# Substitutions in a nanobody against a Tail E family protein

The target was a Tail E family protein from [Enterobacter] lignolyticus, possibly a single domain of it, and the binder was a nanobody.

Target sequence: MTTYTDDVVTLDKPLKRGEQQIETITLLKPTAGTLRGVSLASVANAEVDALIKVLPRMTSPSLTEQEVAALELPDLVALAGKVVGFLSPMSAS

Starting nanobody: QVQLQESGGGLVQAGGSLRLTCALSERLSLLWELGWFRQPPGKEREFVASLILLGDVTHYTDSVKGRFTISRDNAENTLYLQMNSLKTEDTAVYYCAARNWLAAILGSGTLYWGQGTQVTVSS

Structure prediction before any mutation:
């Protein structure tokens, strides 16, 4: 079975890393280890503190907590939707 | 408790288009996921497409990619499925569905279903 899933987010505002810019971010499928030290309920609720901790562990390129905290809200919301989509996809029902 | 009502089904020739509409009885928060399923004749209900309200994140089953588009109108509490380039194998009863994704993650997620709308694609 194949889902038609786009696991890539194009940032409205690219992140800068020195002379490079990050324009797209790939979401990696999380494991239990990805959520270590972070409440599963907090991730499921898309709480900002939880996203700041979890996204560095499941993005490519791997974001820092400071970079996640500095995202413009539409970009954070797009990433949050991808994270939630991994937790219990409707397609598996 | 949300109620769902589909409309827009009908008979269409292969290669044609239809737009299915699902009316929601209430505005749903970003904690919800909406979707379309279908039940072909003599087969089990199967996933077609979904939309996570947080970030408008969409997913599609392979057989409809590039032909079907799921979307919504928040002001009208309405979910759509635009079906283009229809094939005879798309013939099915189409159901819209909704669930709270937090409850689904916790293992108690109830899918709320509409009554279904028949789509028949003739060759």
């Amino acid at each position: 079975m194949t889902t038609y899933t786009d696991d890539v987010v194009t940032l409205d505002k690219p992140l800068k890393r020195g002379e490079q810019q990050i324009e797209t971010i790939t979401l990696l499928k999380p494991t239990a280890g990805t959520l270590r030290g972070v409440s599963l309920a907090s991730v499921a609720n898309a709480e900002v503190d939880a996203l700041i901790k979890v996204l560095p562990r499941m993005t490519s390129p791997s974001l820092t907590e400071q970079e996640v905290a500095a995202l413009e809200l539409p970009d954070l919301v797009a990433l949050a939707g991808k994270v939630v989509g991994f937790l219990s996809p409707m397609s598996a029902s | 408790q949300v109620q769902l009502q589909e409309s827009g089904g009908g008979l269409v020739q292969a290669g044609g288009s239809l737009r299915l509409t699902c009316a929601l009885s209430e505005r749903l928060s970003l904690l919800w996921e909406l979707g379309w399923f279908r039940q072909p004749p003599g087969k089990e209900r199967e996933f077609v497409a979904s939309l996570i309200l947080l970030g408008d994140v969409t997913h599609y089953t392979d057989s409809v990619k590039g032909r079907f588009t799921i979307s919504r109108d928040n002001a009208e509490n309405t979910l759509y499925l635009q079906m283009n380039s229809l094939k005879t194998e798309d013939t099915a009863v189409y159901y819209c569905a909704a669930r709270n994704w937090l409850a689904a993650i916790l293992g108690s997620g109830t899918l709320y279903w509409g009554q279904g709308t028949q789509v028949t694609v003739s060759s």

Residues are numbered sequentially along each chain, without an antibody numbering scheme. All structures and binding outcomes here were computed, and none was measured.

## The site

The site included helical target residues around A44, a second helical stretch around G81 and V84, and the segment near the C-terminus containing S88 and M90. At the start, the binder's CDR3 lay against target A44, N45, V84, L87 and S88, while CDR2 covered A80 to K82. Binder E33, F37, F47, S50 and R99 surrounded target M90, and framework residues Y60 and K65 reached target Y4.

Each mutant was built on the best design so far, called the current lead, and compared with it.

## L54→Y

Binder L54, in CDR2, rested on target A80 and G81. For the L54→Y mutant, predicted affinity fell relative to the starting design. No reliable binding pose emerged. Alanine and glycine leave a helix surface with little relief, which may have accommodated leucine more easily than a rigid aromatic ring.

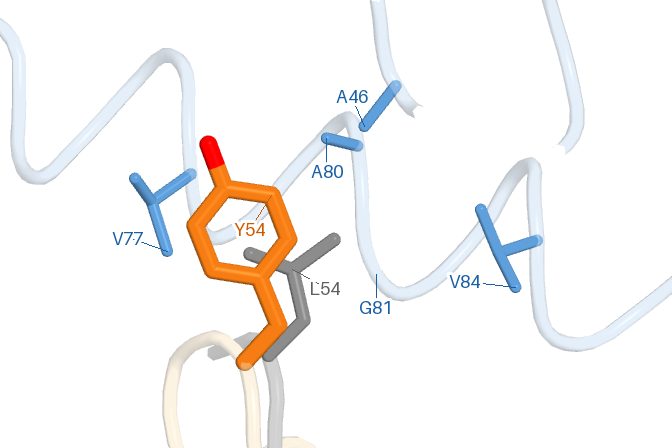
L54→Y near target A80 and G81, with the old side chain gray, the new one orange and target residues blue. Here and below, any dashes link polar atoms that lie close in one sampled model; the text counts only contacts that most of the models share.

## I52→H + L54→I

In CDR2, I52 grazed target G81 and G85, and L54 contacted A80 and G81. Computed affinity following the two substitutions decreased, and the binder's placement became uncertain. Histidine's polarity or isoleucine's different branching could have been responsible.

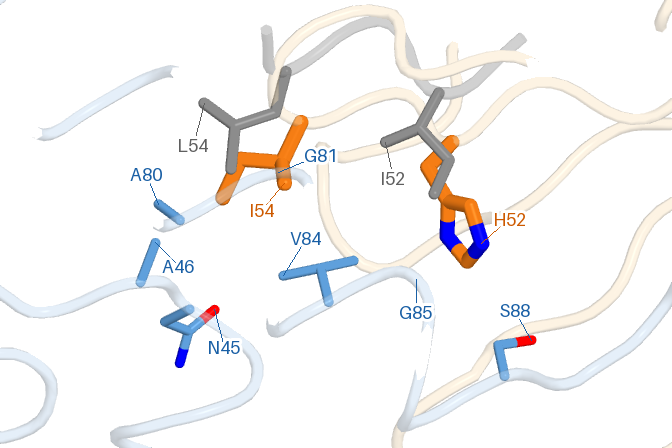
I52→H + L54→I beside target A80, G81 and G85.

## E33→Q + W101→I

E33, in CDR1, lay against target M90, while W101, in CDR3, covered A44 and V84. The binder's modelled grip was greatly tightened by this pair, and the mutant became the current lead.

Q33 kept the M90 contact and added a hydrogen bond to the backbone of target S88. Unlike glutamate, glutamine can donate such a bond. I101 touched only V84, and the smaller side chain may have let neighboring residues settle: binder L31 reached target N45, I52 reached G85 and L102 reached A41, although L102 left N45 and I105 left S88. Neither substitution was tested alone, so the credit belonged to the pair.

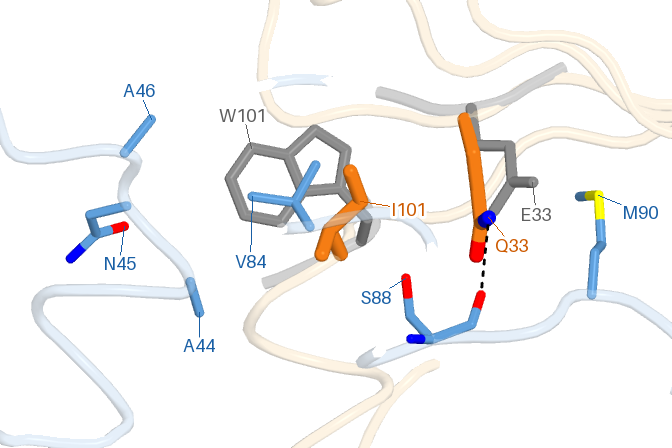
E33→Q + W101→I with target A44, V84, S88 and M90.

## L54→F + I101→R

Binder L54 now touched target V77, A80 and G81, and I101 touched V84. Against the current lead, these substitutions were predicted to leave a far poorer binder, with no well-defined pose. The ring at 54 recalled the earlier tyrosine, but a charged arginine facing a valine was an equally plausible cause.

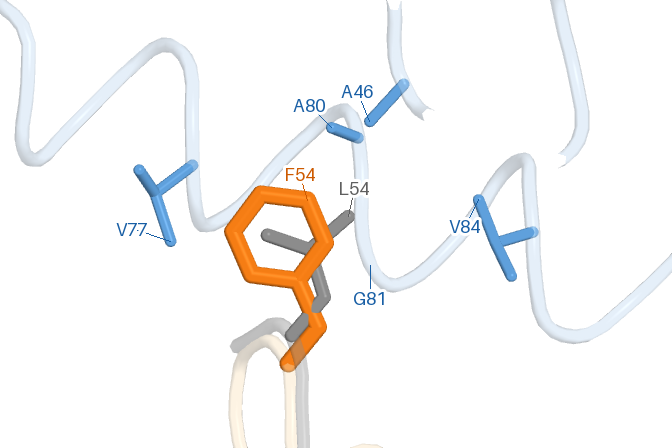
L54→F near target V77, A80 and G81.

## R99→K + L102→F

In CDR3, R99 lay on target M90 and hydrogen-bonded to the P89 backbone, while L102 contacted A41 and A44. For this mutant, expected affinity fell.

K99 kept both interactions and added a hydrogen bond to target S88, and F102 extended to N45. However, binder Q33 lost its bond to the S88 backbone, I52 left V84, and the S91 contact passed from F47 to F37. Local gains apparently did not make up for disturbance elsewhere.

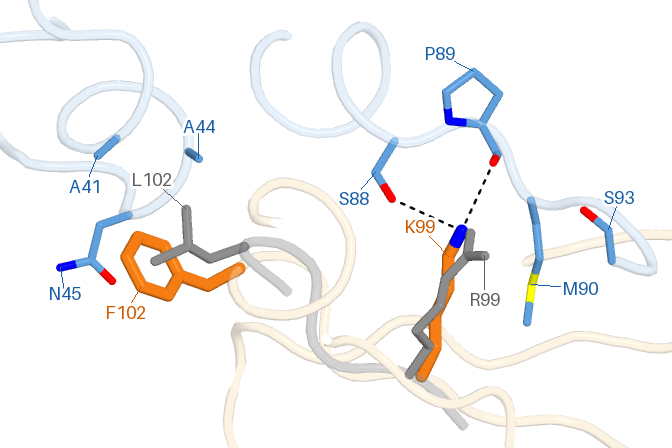
R99→K + L102→F with target A41, A44, S88, P89 and M90.

## A98→F

A98, at the base of CDR3, had only a marginal contact with target M90. Predicted affinity following A98→F decreased sharply.

F98 found no stable contact with the target. Binder I105 regained S88, but L31, I52 and L111 lost N45, V84 and S93, respectively. The bulky ring probably displaced the surrounding loops while offering nothing to the interface.

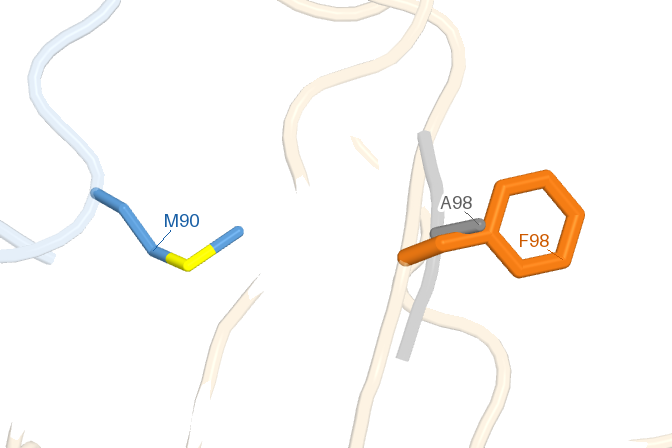
A98→F near target M90.

## Q33→N + G35→F

Binder Q33 bonded to the target S88 backbone and lay against M90, which G35 scarcely reached. With both replaced, the computed grip was greatly loosened, and the complex could not be modelled with confidence. Asparagine may have been too short for the bond, or phenylalanine may have filled space needed by M90.

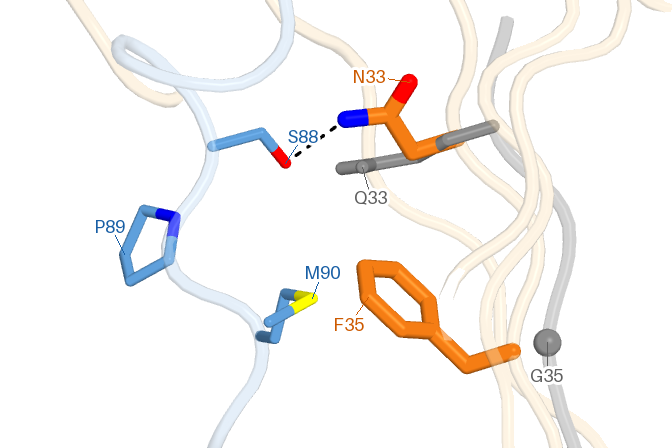
Q33→N + G35→F beside target S88 and M90.

## I52→T

Binder I52 sat against target V84 and G85. Against the current lead, I52→T was predicted to give a much weaker binder, and no dependable pose was found. Threonine keeps isoleucine's branching but is smaller and polar. Nonpolar bulk therefore seemed to matter here, whether for covering the helix or for supporting CDR2.

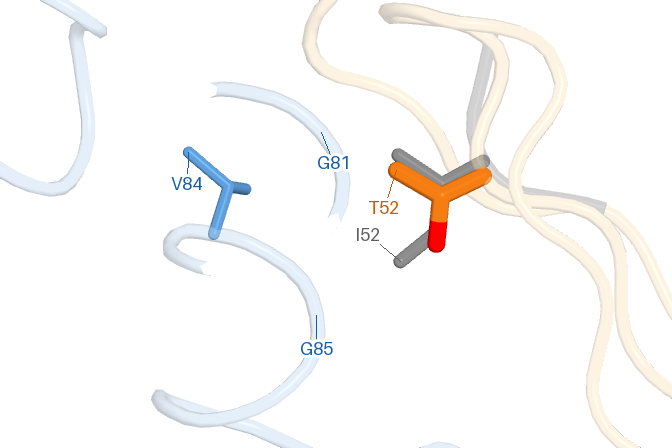
I52→T next to target V84 and G85.

## L34→F + L54→G

L34, in CDR1, only brushed target M90, whereas L54 covered V77, A80 and G81. For the double mutant, modelled affinity fell steeply, leaving the pose unresolved. Glycine removed the side chain that covered the helix, and phenylalanine may have crowded the nanobody's interior, but their effects could not be separated.

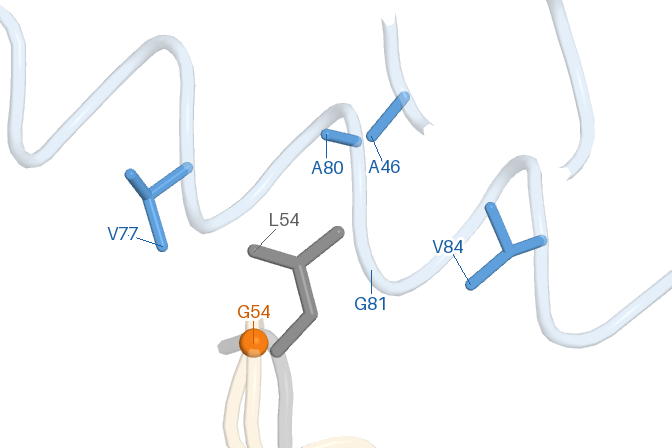
L54→G, laid onto the earlier design's pose, near target V77, A80 and G81.

## S50→E

S50, in CDR2, was one of the residues touching target M90. Computed affinity following S50→E increased, and this mutant became the current lead, retaining Q33 and I101.

E50 still lay against M90 and also hydrogen-bonded to its backbone. The longer side chain probably brought an acceptor within reach of the backbone NH. This appeared to outweigh the loss of the contacts of binder I52 with V84 and L111 with S93.

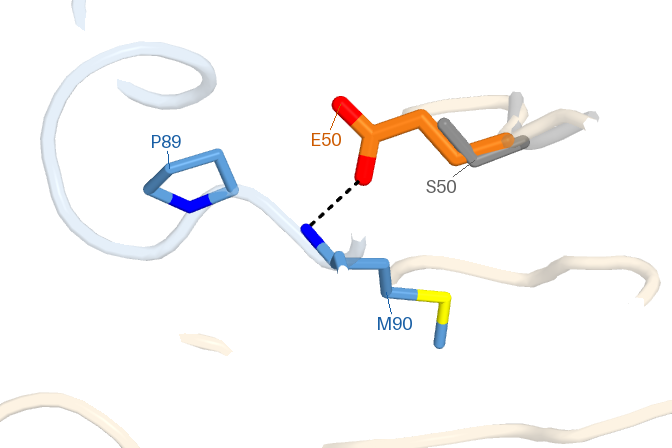
S50→E beside target P89 and M90.

## L34→F + G55→F

Binder L34 grazed target M90, and G55, in CDR2, grazed V77. The predicted grip was severely loosened by the two phenylalanines, and no convincing arrangement of the complex remained. Glycine permits backbone turns that other residues resist, so CDR2 may have been distorted. Yet L34→F, shared with an earlier weakened mutant, was also a suspect.

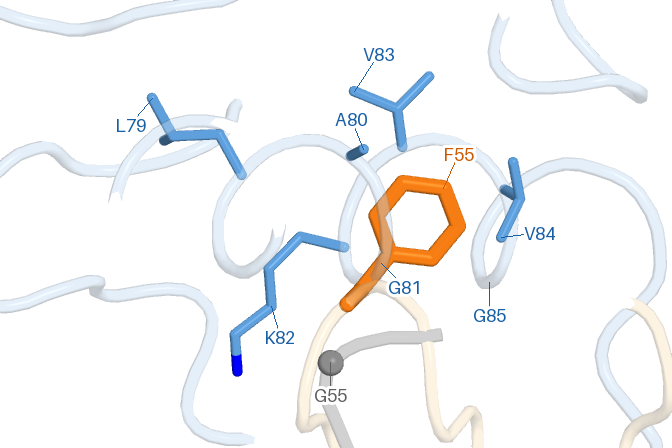
G55→F, laid onto the earlier design's pose, near target A80, G81 and V84.

## I101→P

Binder I101 rested on target V84. Against the current lead, I101→P was expected to leave a far poorer binder.

P101 hardly reached V84 or S88. Binder Q33 also lost its contact with M90 and L54 its contact with V84, although R99 gained a bond to the P89 backbone. Proline's short reach and constrained backbone probably both thinned the packing and reshaped CDR3.

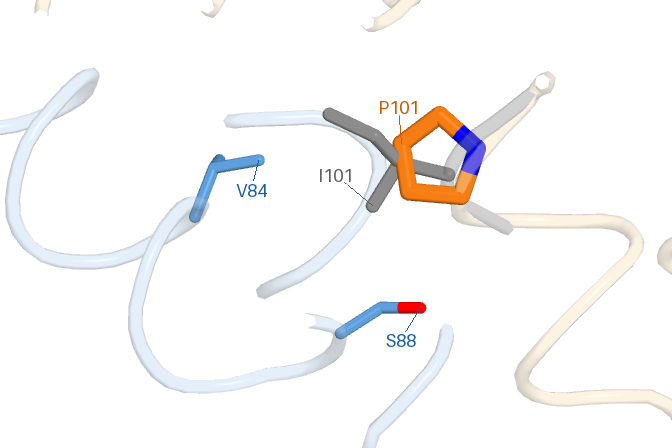
I101→P near target V84 and S88.

## G35→M + L111→T

Binder G35 was at the fringe of target M90, and L111, in CDR3, lightly touched M90 and S93. For this mutant, predicted affinity fell greatly, and the binder had no settled position. Such faint contacts did not explain the result. As with G35→F, added bulk may have crowded M90, but neither change at 35 was tested alone.

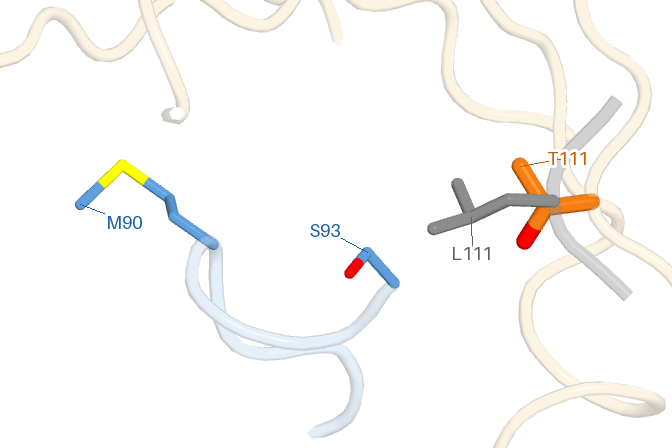
L111→T near target M90 and S93.

## L102→V

Binder L102 lay on target A41 and A44. Modelled affinity following L102→V increased, and the mutant became the current lead, carrying Q33, E50 and I101 forward.

V102 contacted A44 and N45. Binder L106 now reached L40 and A41, and I105 reached V84, while I52 left G85 and L54 left V84. The shorter side chain probably let CDR3 sit closer to the alanine-rich helix, so that much of the benefit came through its neighbors.

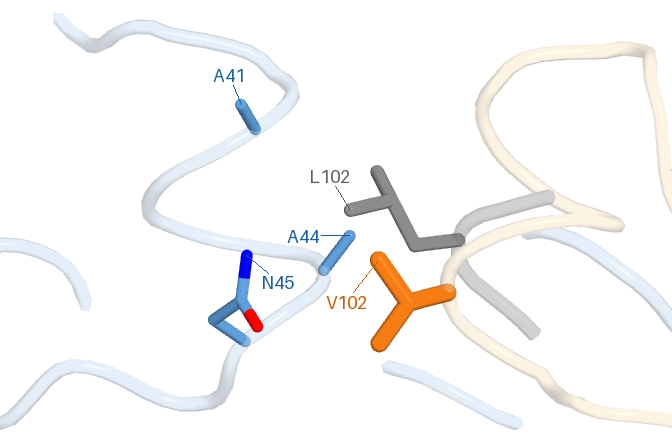
L102→V against target A41, A44 and N45.

## L54→Q + V102→M

Binder L54 covered target V77, A80 and G81, and V102 touched A44 and N45. The computed grip was greatly loosened by these substitutions, with no trustworthy pose. Glutamine put a polar group at a nonpolar patch, and methionine restored length at 102. Either could have been costly.

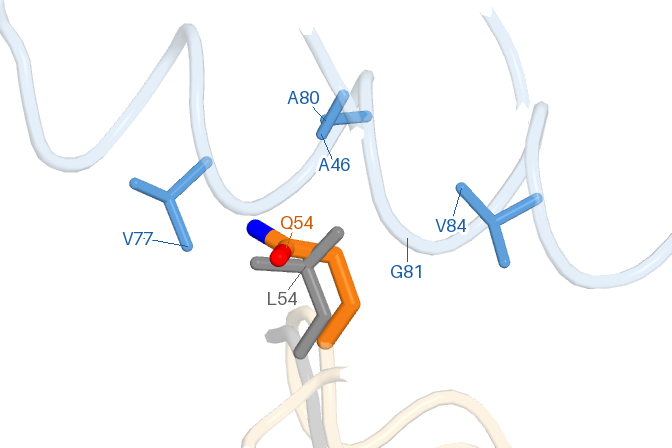
L54→Q near target V77, A80 and G81.

## L34→I

Binder L34 made only glancing contact with target M90. Against the current lead, L34→I was predicted to leave binding about the same, and it was not carried forward. I34 touched M90 just as lightly, consistent with a mainly structural position that accepted an aliphatic residue of equal size.

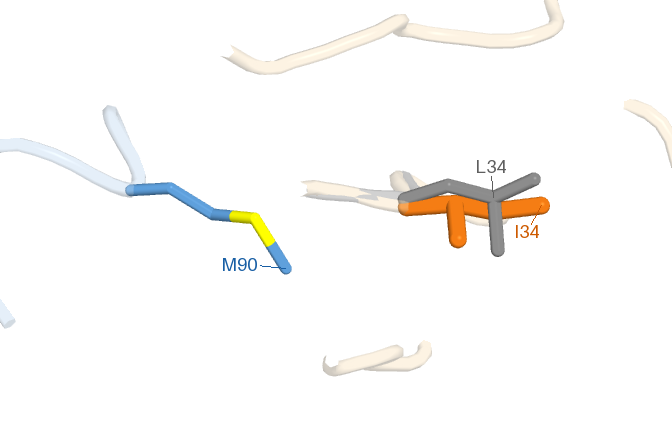
L34→I near target M90.

## L54→W

Binder L54 again lay across target V77, A80 and G81. For the L54→W mutant, expected affinity fell sharply.

W54 touched V77 and A46 but no longer A80 or G81, and binder V102 lost N45. The large ring apparently could not occupy leucine's place on the helix. Together with L54→Y, this single substitution argued against aromatic bulk here.

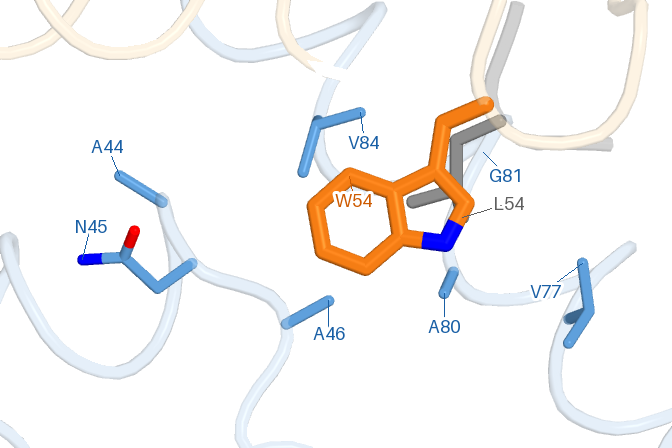
L54→W with target A46, V77, A80 and G81.

## R99→M

Binder R99 lay against target M90 and hydrogen-bonded to S88, including its backbone, and to S93. Predicted affinity following R99→M decreased.

M99 kept the M90 contact but none of the bonds. Binder I52 regained G85, and I105 exchanged V84 for S88. Arginine's polar tip therefore seemed to supply something that a nonpolar chain could not. Lysine had kept hydrogen bonds here, but its pairing with L102→F left its own effect unknown.

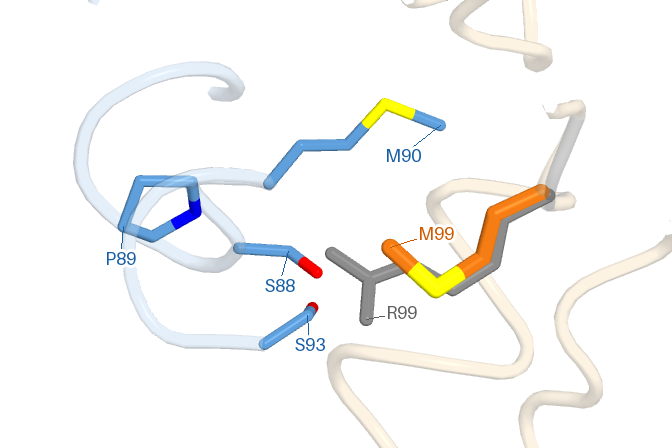
R99→M beside target S88, M90 and S93.

## The final design

The best design carried E33→Q + S50→E + W101→I + L102→V. It was predicted to bind far better than the starting nanobody, with a confidently modelled interface.

Final sequence: QVQLQESGGGLVQAGGSLRLTCALSERLSLLWQLGWFRQPPGKEREFVAELILLGDVTHYTDSVKGRFTISRDNAENTLYLQMNSLKTEDTAVYYCAARNIVAAILGSGTLYWGQGTQVTVSS

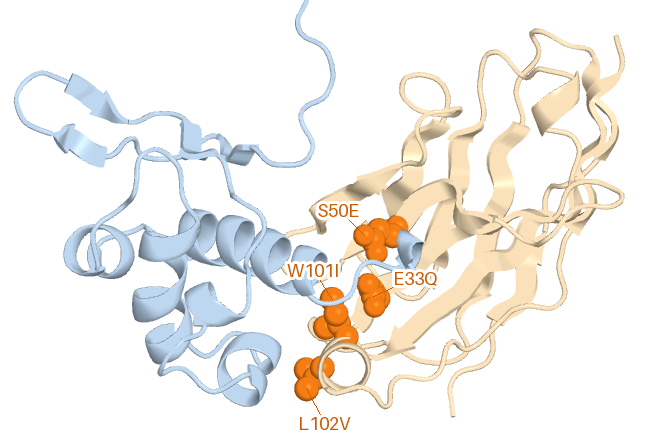
The final complex, with the target pale blue, the binder pale orange and side chains that differ from the start as orange spheres.

## What this target wants from a binder

The predictions favored enclosing target M90 while hydrogen-bonding to the chain around it. Binder F37 and F47 supplied aromatic packing. Q33, E50 and R99 each lay against M90 and also offered a polar tip, with Q33 bonding to the S88 backbone, E50 to the M90 backbone, and R99 to S88 and S93.

On the helices, the predictions favored aliphatic side chains of moderate size: L54 over target V77, A80 and G81, V57 over G81 and K82, I101 on V84, and V102 on A44 and N45. Binder I105 and L106 extended this packing to L40, A41 and L87. At the edge, binder K65 formed a salt bridge with target D6, though that position was never varied.

Single substitutions weighed against tyrosine or tryptophan at binder position 54, threonine at 52, phenylalanine at 98, methionine at 99 and proline at 101. Replacing G35 or G55 with a large residue, or L34 with phenylalanine, also looked unfavorable, but only in double mutants. Overall, the models favored compact nonpolar residues on the helices and long polar ones around target S88 and M90.